# Antibody swaps against small ribosomal subunit protein bS6

The target is small ribosomal subunit protein bS6 from the Patescibacteria group.

Target sequence: MAKHGFYAKIKVTFMQYELVLVVKVGSDIAKASEAVKDLLEKTGYSIAVNEDWGKKKLAYPLKKQTEGHYLYFTIAGTVNPNLLHTKFKQDESILRMLVVRKEEEQNNNQIVK

Starting antibody Fv, with heavy and light chains each numbered sequentially: VH: EVKLLESGPGLVQPSQTLSLTCTVSGFSLKNSSASWVRQPPGKGLEWIAAIYLLGFTLYNSALKSRLSINRDTSKSQVFLKMNSLQTEDTAIYFCTRRYFYNNSDYWGPGTMVTVSS VL: DIQMTQSPPSLSASLGDKVTITCQASQDVYKYLAWYQQKPGKAPRQLIRYGSTLALGTPSRFSGSGSGRDFSFSISNVASEDIASYYCLQTNRGRTFGAGTKLEIK

Modelled complex:
């Protein structure tokens, strides 16, 4: 039995994130997009927005590519998105993942169930 | 209360550059994307440009060569610049914002821009 | 670019009618389509997102359906406050509004 008989109850708070994936040009984008959505959902994220931003030039080459196909997501969940870096690093078609946590502002944020 | 307010020059001449400002309150630009949409008199809506949380930009492909969207998060302002104005650029220009968490959007009242000699 | 073909360009209805507006995309937009209402002299307001999900504050007499390339928007029991122009917006790749539908009451 754990000392003192319990763990402190941890408040689980959904966090919202903006996620951008840069995919190798010439990849099957529809398949890549579905694989990303599947991984996000299995990891415990809900997906609020998904957009295909198309091909864009890179500020500097990544894996010898000068362009990338940009996929955009807004996601929410309780999981630390840094875990996604490792999973996406295994996919050679993924050139880069960028993620930022949305800062919460009390008076102006709506809480969505 | 979320508010967006557009301001601009009103009347401009062809070939000049349009500069519009959207001043926002009630939310942080660090937490929301912002977009510009225009509407010529008596006509429909046309999406123009967006700027996202990380500073990525997206432009209407037909207008892209003439457009620049920028922001100053410390001043709660979003800017639109459009070069080489023509009379068909006459429109009401709206600033709009999408709240990422619930995909809601908010619109300003719009500002009229007339491009005329 | 994705083109949106919205029909009809105008509608005339009696109070209590059901009206339907359609949008067709030139390529697959999946479910990433919204419907907007714009009353005269006002900014647009989102009524429906993701093809069929009512936005906050949208009365239940408004509905949307469809996915892929073909979408419909309906108003049941049309009321005088529904006098407006209605627009679809695709958000799958860039953003493209339909040309709009003006609703008038007889």
């Amino acid at each position: 039995m754990a000392k003192h008989g319990f763990y402190a109850k941890i408040k689980v708070t959904f966090m919202q994130y903006e996620l951008v994936l840069v995919v190798k040009v010439g990849s099957d984008i529809a398949k890549a997009s579905e694989a990303v959505k599947d991984l996000l959902e299995k990891t415990g994220y809900s997906i609020a927005v998904n957009e295909d931003w198309g091909k864009k030039k890179l500020a500097y080459p990544l894996k010898k590519q000068t362009e990338g196909h940009y996929l955009y997501f807004t996601i929410a969940g309780t999981v630390n998105p840094n875990l996604l870096h490792t999973k996406f690093k295994q996919d050679e078609s993924i050139l880069r993942m960028l993620v930022v946590r949305k800062e919460e502002e009390q008076n102006n944020n709506q809480i969505v169930k | 209360e979320v508010k967006l307010l557009e301001s601009g020059p009103g009347l401009v001449q062809p070939s000049q550059t349009l500069s519009l400002t959207c001043t926002v309150s009630g939310f942080s630009l660090k937490n929301s994307s912002a977009s510009w949409v225009r509407q010529p008199p008596g006509k429909g809506l046309e999406w123009i440009a967006a700027i996202y949380l990380l500073g990525f930009t997206l432009y209407n492909s037909a207008l892209k060569s003439r457009l620049s969207i920028n922001r100053d998060t410390s001043k709660s302002q979003v800017f639109l610049k459009m070069n080489s104005l023509q009379t068909e650029d006459t429109a009401i220009y709206f600033c709009t914002r999408r709240y990422f968490y619930n995909n809601s959007d908010y619109w300003g009242p719009g500002t009229m821009v007339t491009v005329s000699s | 670019d994705i083109q949106m073909t919205q029909s009809p360009p105008s509608l005339s209805a009696s109070l209590g009618d059901k009206v339907t507006i359609t949008c067709q995309a030139s390529q697959d937009v999946y479910k990433y389509l919204a419907w907007y209402q714009q009353k005269p002299g006002k900014a647009p307001r989102q009524l429906i997102r993701y093809g069929s999900t009512l936005a906050l504050g949208t009365p239940s007499r408004f509905s949307g359906s469809g996915s892929g390339r073909d979408f419909s928007f309906s108003i049941s029991n049309v009321a005088s406050e529904d006098i407006a122009s209605y627009y679809c917006l695709q958000t799958n790749r860039g953003r493209t509004f339909g040309a709009g539908t003006k609703l008038e009451i007889k």

All structures and binding outcomes here are computed predictions, not measurements.

## Heavy F56L

How does heavy F56L alter the way the binder recognises the target? Predicted recognition worsens. The swap replaces an aromatic ring in CDR-H2 with a smaller, branched side chain. Neither this candidate nor the starting design can be placed reliably on the target, so contacts cannot explain the drop.

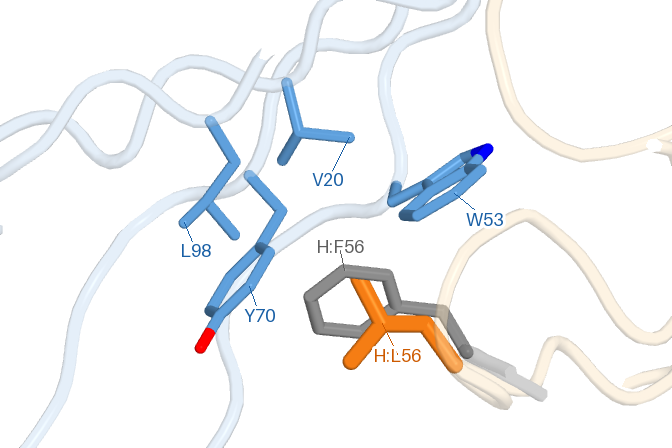
Heavy F56L near target Val20, Trp53, Tyr70 and Leu98, with the old side chain gray, the new one orange and the target's residues blue. The close-ups each come from a single predicted structure, whose polar contacts are dashed; a bond that most other predictions lack is treated as absent in the text.

## Heavy L54D

For binding to the target, is heavy L54D an upgrade or a downgrade? A predicted downgrade. The binding position is uncertain before and after this CDR-H2 swap. Aspartate puts a negative charge where there was a hydrophobic side chain, which could be costly if the site becomes buried.

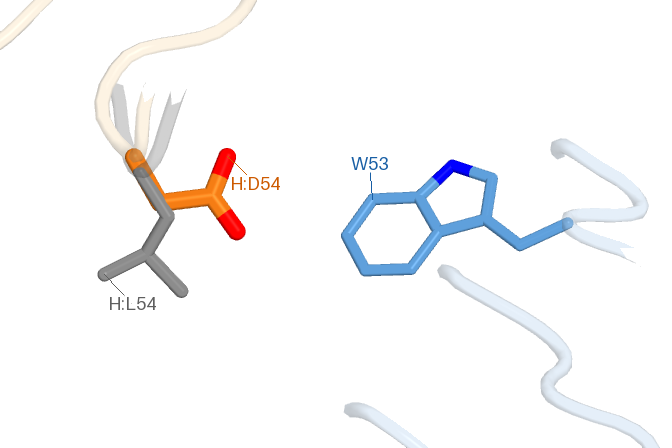
Heavy L54D near target Trp53, with the old binder laid onto the new pose.

## Heavy R98S

What effect does heavy R98S have on binding? An unfavourable one: modelled binding suffers. Serine removes both reach and positive charge from this CDR-H3 position, but without a dependable model of either complex, no particular contact can be blamed.

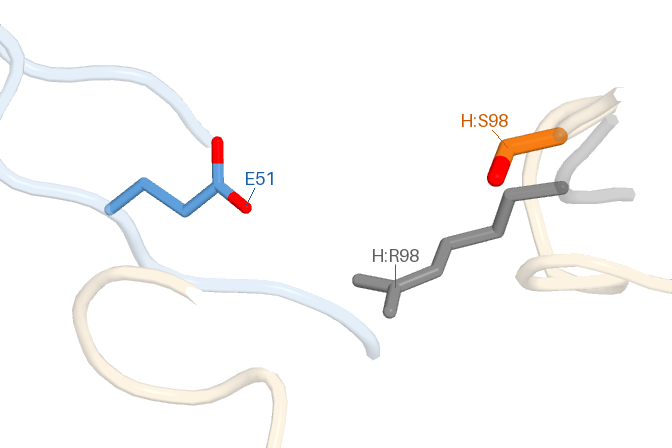
Heavy R98S near target Glu51.

## Heavy Y52F

Is the heavy Y52F candidate a stronger binder? No, it is predicted to be weaker. This CDR-H2 swap removes only a hydroxyl, which hints that the group is useful, although neither design docks clearly enough to show a partner. The starting design remains the current lead.

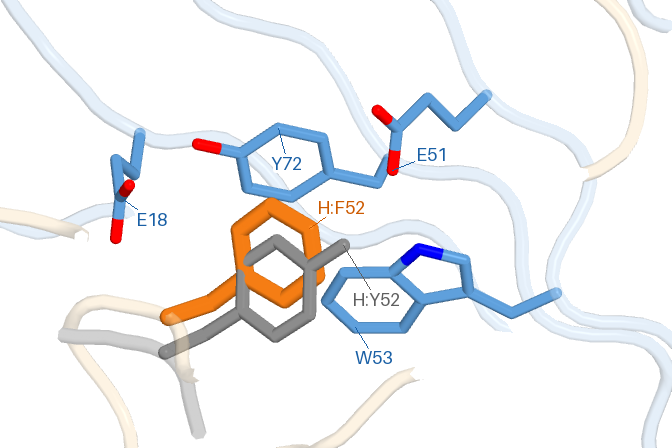
Heavy Y52F near target Glu18, Glu51, Trp53 and Tyr72.

## Heavy Y101F

What should heavy Y101F do to target engagement? The prediction is stronger engagement. With tyrosine at this CDR-H3 position, the complex is poorly defined. With phenylalanine, it settles into place, and the ring rests against Gln16 and Ala76 in the target's strands.

A hydroxyl is costly to bury without a hydrogen-bond partner, so the plain ring may suit this surface better. This candidate becomes the current lead.

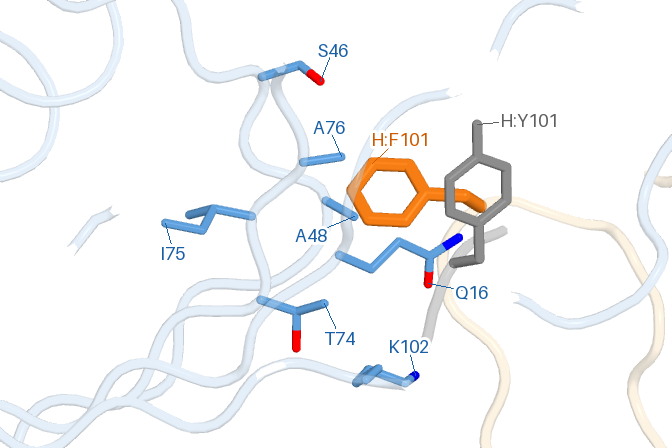
Heavy Y101F near target Gln16, Ala48, Thr74, Ile75 and Ala76.

## Heavy F101V

Is the heavy F101V candidate predicted to bind more strongly? No, it appears to bind more weakly than the current lead. Heavy Phe101 touches target Gln16 and Ala76, whereas valine leaves the binding position uncertain again. Being nonpolar is apparently not enough here, and valine is probably too short to cover the same surface. Phenylalanine stays.

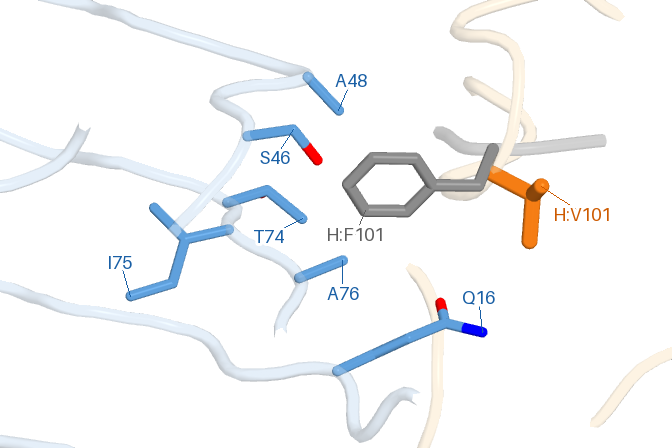
Heavy F101V near target Gln16, Ala48, Thr74, Ile75 and Ala76.

## Heavy Y52W

How does heavy Y52W change recognition of the target? Predicted recognition worsens sharply. In the current lead, heavy Tyr52 nestles against target Glu18, Trp53 and Tyr72 and forms a hydrogen bond with target Glu51. With tryptophan, no reliable arrangement emerges.

The larger ring system may crowd the site, and it cannot offer a hydrogen bond from the same spot. That bond could also explain why phenylalanine fell short earlier.

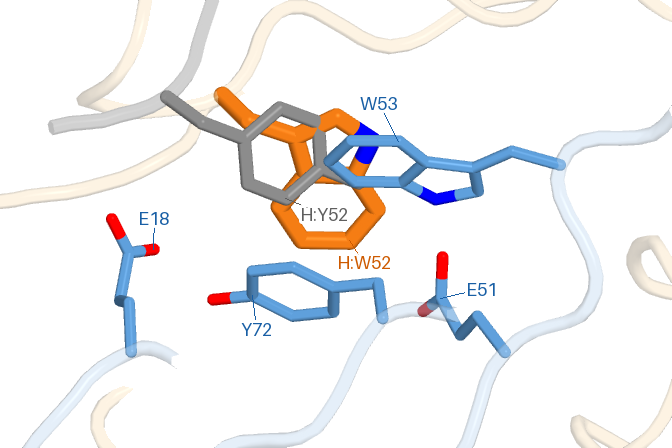
Heavy Y52W near target Glu18, Glu51, Trp53 and Tyr72.

## Heavy R98K

Is heavy R98K an upgrade or a downgrade for binding? A downgrade, by prediction. Heavy Arg98 lies against target Val49 and forms a salt bridge with target Glu51. Lysine keeps the charge, yet the complex loses its definition. Since serine also did worse, the site seems to need arginine's reach and its flat guanidinium group, which can donate several hydrogen bonds.

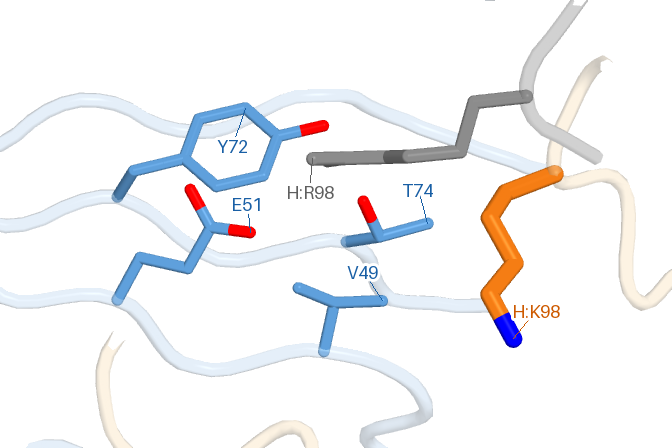
Heavy R98K near target Val49, Glu51, Tyr72 and Thr74.

## Light N92Y

How would you characterise the effect of light N92Y? Highly favourable: modelled binding improves by a large margin. Light Asn92, in CDR-L3, makes only a backbone-to-backbone hydrogen bond with target Asp52. Tyrosine keeps that bond and lays its ring along the target strand at Asn50, Glu51 and Asp52. Even polar residues offer backbone and side-chain carbon for a ring to cover, which probably contributes to the gain.

The wider interface shifts too. Heavy Tyr52 now leans on target Glu51, the heavy Leu54 backbone bonds to target Glu18, and light Tyr32 meets target Val49, while light Tyr50 leaves target Ala48. The swap joins heavy Y101F in the current lead.

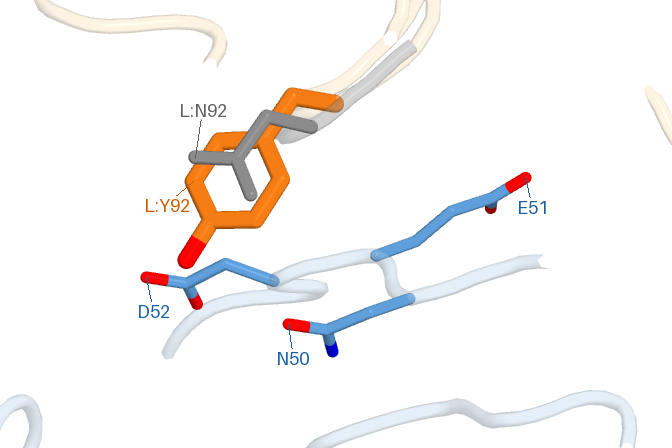
Light N92Y near target Asn50, Glu51 and Asp52.

## Heavy Y52L

Does heavy Y52L make a stronger binder? No, a weaker one is predicted. Heavy Tyr52 touches target Glu18, Glu51, Trp53 and Tyr72, but leucine retains only Trp53 and cannot make the hydrogen bond to Glu51.

The backbones of heavy Leu53 and Leu54 also lose their bonds to target Glu18, and heavy Leu54 parts from target Leu98. A new contact between light Arg93 and target Asp52 does not compensate. Tyrosine seems to hold the neighbouring stretch of CDR-H2 in place, so it stays.

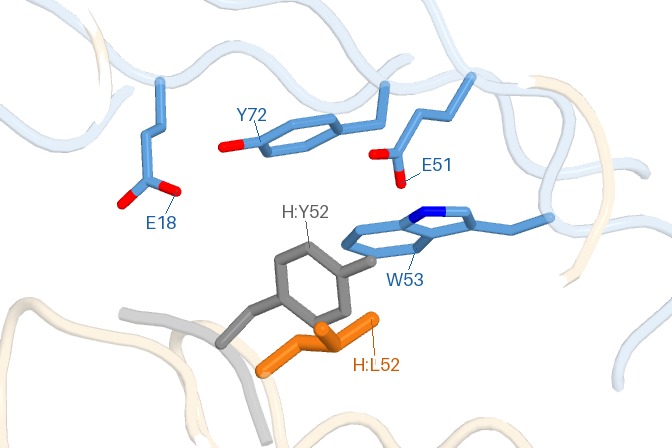
Heavy Y52L near target Glu18, Glu51, Trp53 and Tyr72.

## Heavy F27P

What consequence is expected from heavy F27P? Probably weaker engagement. Neither residue at this CDR-H1 position touches the target consistently. Heavy Phe100 even gains a contact with target Gln16, as does the heavy Phe101 backbone through a hydrogen bond, so the contacts do not explain the decline. Proline may distort the loop or remove support that the ring provides within the antibody.

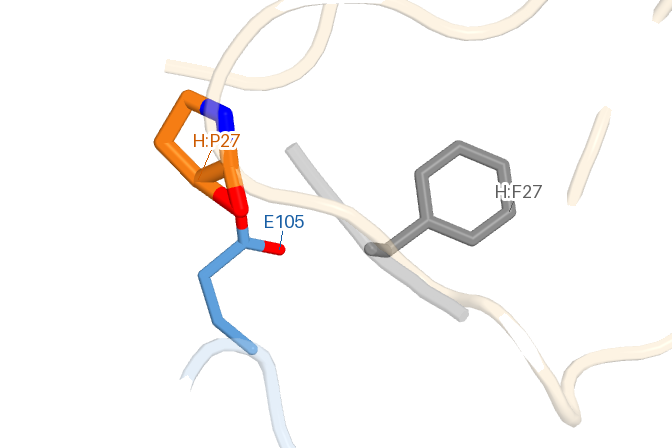
Heavy F27P near target Glu105, with the old binder laid onto the new pose.

## Heavy F56G

Is the heavy F56G candidate predicted to bind more strongly? No, it appears to bind far more weakly. Heavy Phe56 sits on a hydrophobic patch formed by target Val20, Trp53, Tyr70 and Leu98. With glycine, the antibody has no well-defined position on the target.

Removing the side chain would leave that patch uncovered and may loosen the loop. Together with the earlier leucine result, this suggests that the patch prefers a large, flat ring.

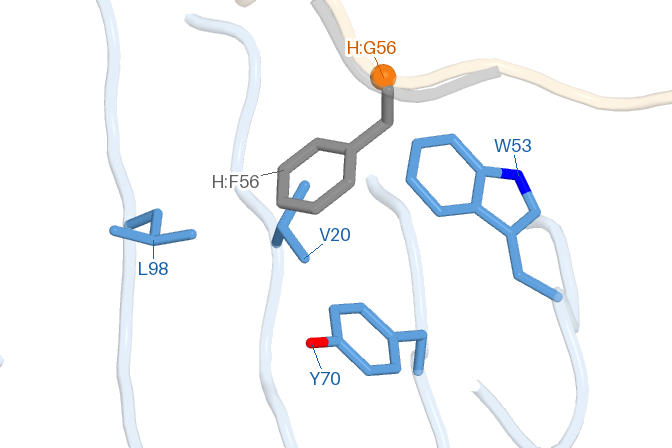
Heavy F56G near target Val20, Trp53, Tyr70 and Leu98, with the variant laid onto the earlier design's pose.

## Light Y92F

How does light Y92F alter recognition? Predicted recognition is essentially unchanged. Like tyrosine, phenylalanine covers target Asn50, Glu51 and Asp52 and keeps the backbone bond to Asp52. Elsewhere, heavy Phe100 picks up target Gln16. The ring appears to do the work here, with the hydroxyl optional. The current lead keeps tyrosine.

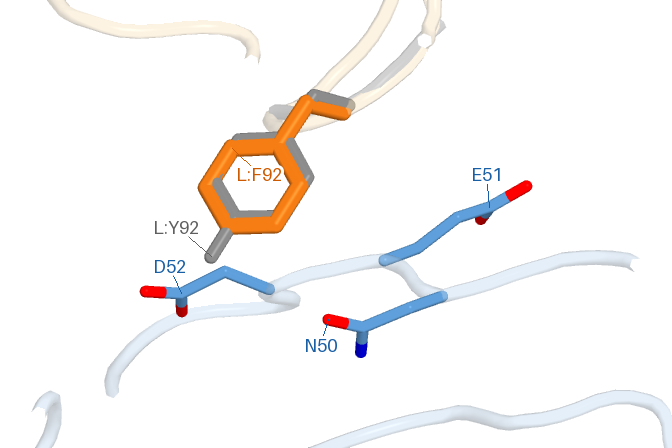
Light Y92F near target Asn50, Glu51 and Asp52.

## Heavy L58S

Is heavy L58S an upgrade or a downgrade for binding? A large predicted downgrade. Heavy Leu58, in CDR-H2, presses against target Trp53, whereas serine makes no lasting contact. Target Glu18 also loses its contact with heavy Tyr52 and its bond to the heavy Leu54 backbone, although heavy Phe100 gains target Gln16. A small polar residue probably leaves the tryptophan poorly covered and unsettles the loop. Leucine stays.

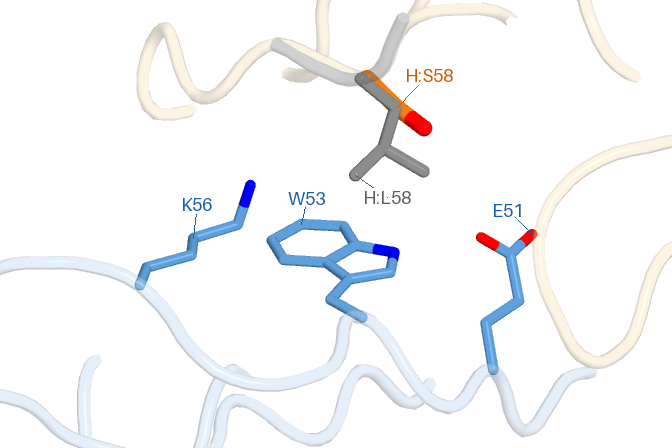
Heavy L58S near target Glu51, Trp53 and Lys56.

## Heavy S28L

What is the effect of heavy S28L on binding? Favourable: modelled binding improves. Heavy Ser28, in CDR-H1, has no consistent contact with the target, while leucine reaches target Glu105 in a loop, plausibly resting on the carbon portion of that residue.

Heavy Leu54 also gains packing against target Glu18 as heavy Tyr52 gives it up, and heavy Phe100 meets target Gln16 and Tyr17. The benefit may come from both the added reach and this adjustment. This candidate becomes the current lead.

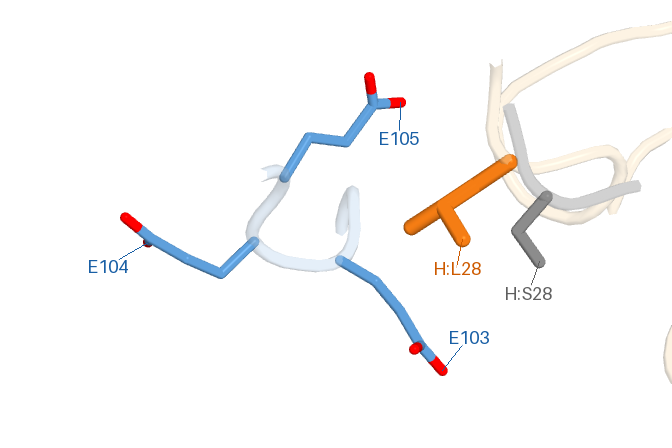
Heavy S28L near target Glu103, Glu104 and Glu105.

## The resulting design

The best design overall combines heavy Y101F, light N92Y and heavy S28L. It is predicted to bind far better than the starting antibody, with a well-defined modelled interface.

Final sequence: VH: EVKLLESGPGLVQPSQTLSLTCTVSGFLLKNSSASWVRQPPGKGLEWIAAIYLLGFTLYNSALKSRLSINRDTSKSQVFLKMNSLQTEDTAIYFCTRRYFFNNSDYWGPGTMVTVSS VL: DIQMTQSPPSLSASLGDKVTITCQASQDVYKYLAWYQQKPGKAPRQLIRYGSTLALGTPSRFSGSGSGRDFSFSISNVASEDIASYYCLQTYRGRTFGAGTKLEIK

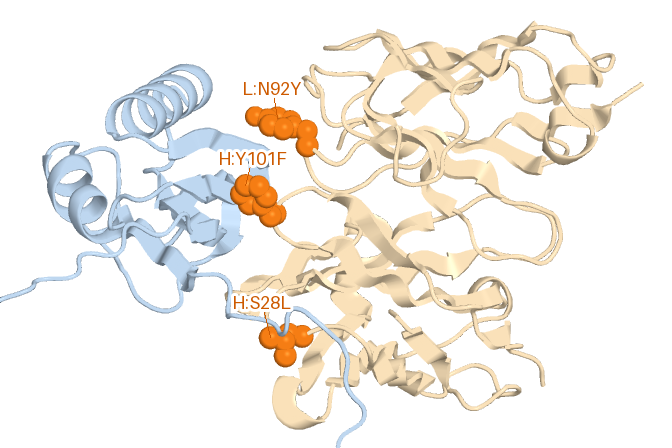
The whole final complex, with the target pale blue, the binder pale orange and the side chains that differ from the start as orange spheres.

## What this target wants from a binder

The predictions favour hydrophobic cover for the target's strands. Heavy Phe56 supplies a ring for the patch of target Val20, Trp53, Tyr70 and Leu98, while heavy Leu58 also covers Trp53 and heavy Leu54 meets Val20, Leu98 and Val100. Heavy 101 does best with phenylalanine, which in the final model touches target Gln16, Ala48, Thr74, Ile75 and Ala76. Light 92 favours an aromatic ring, tyrosine or phenylalanine, along target Asn50 to Asp52.

The target's acidic residues call for well-placed partners. For target Glu51, the predictions favour the hydroxyl of heavy Tyr52 and the arginine at heavy 98. The final model also has salt bridges from light Arg95 to target Glu51, light Arg93 to target Asp52 and heavy Lys30 to target Glu103, though no swap tests these. At the target's acidic loop, leucine is preferred to serine at heavy 28.

The predictions argue against shrinking heavy 56, 58 or 101, adding a hydroxyl to heavy Phe101, or putting aspartate at heavy 54 or proline at heavy 27. Even conservative swaps at heavy Tyr52 and Arg98 are best avoided, since both shape and hydrogen bonding appear to matter there.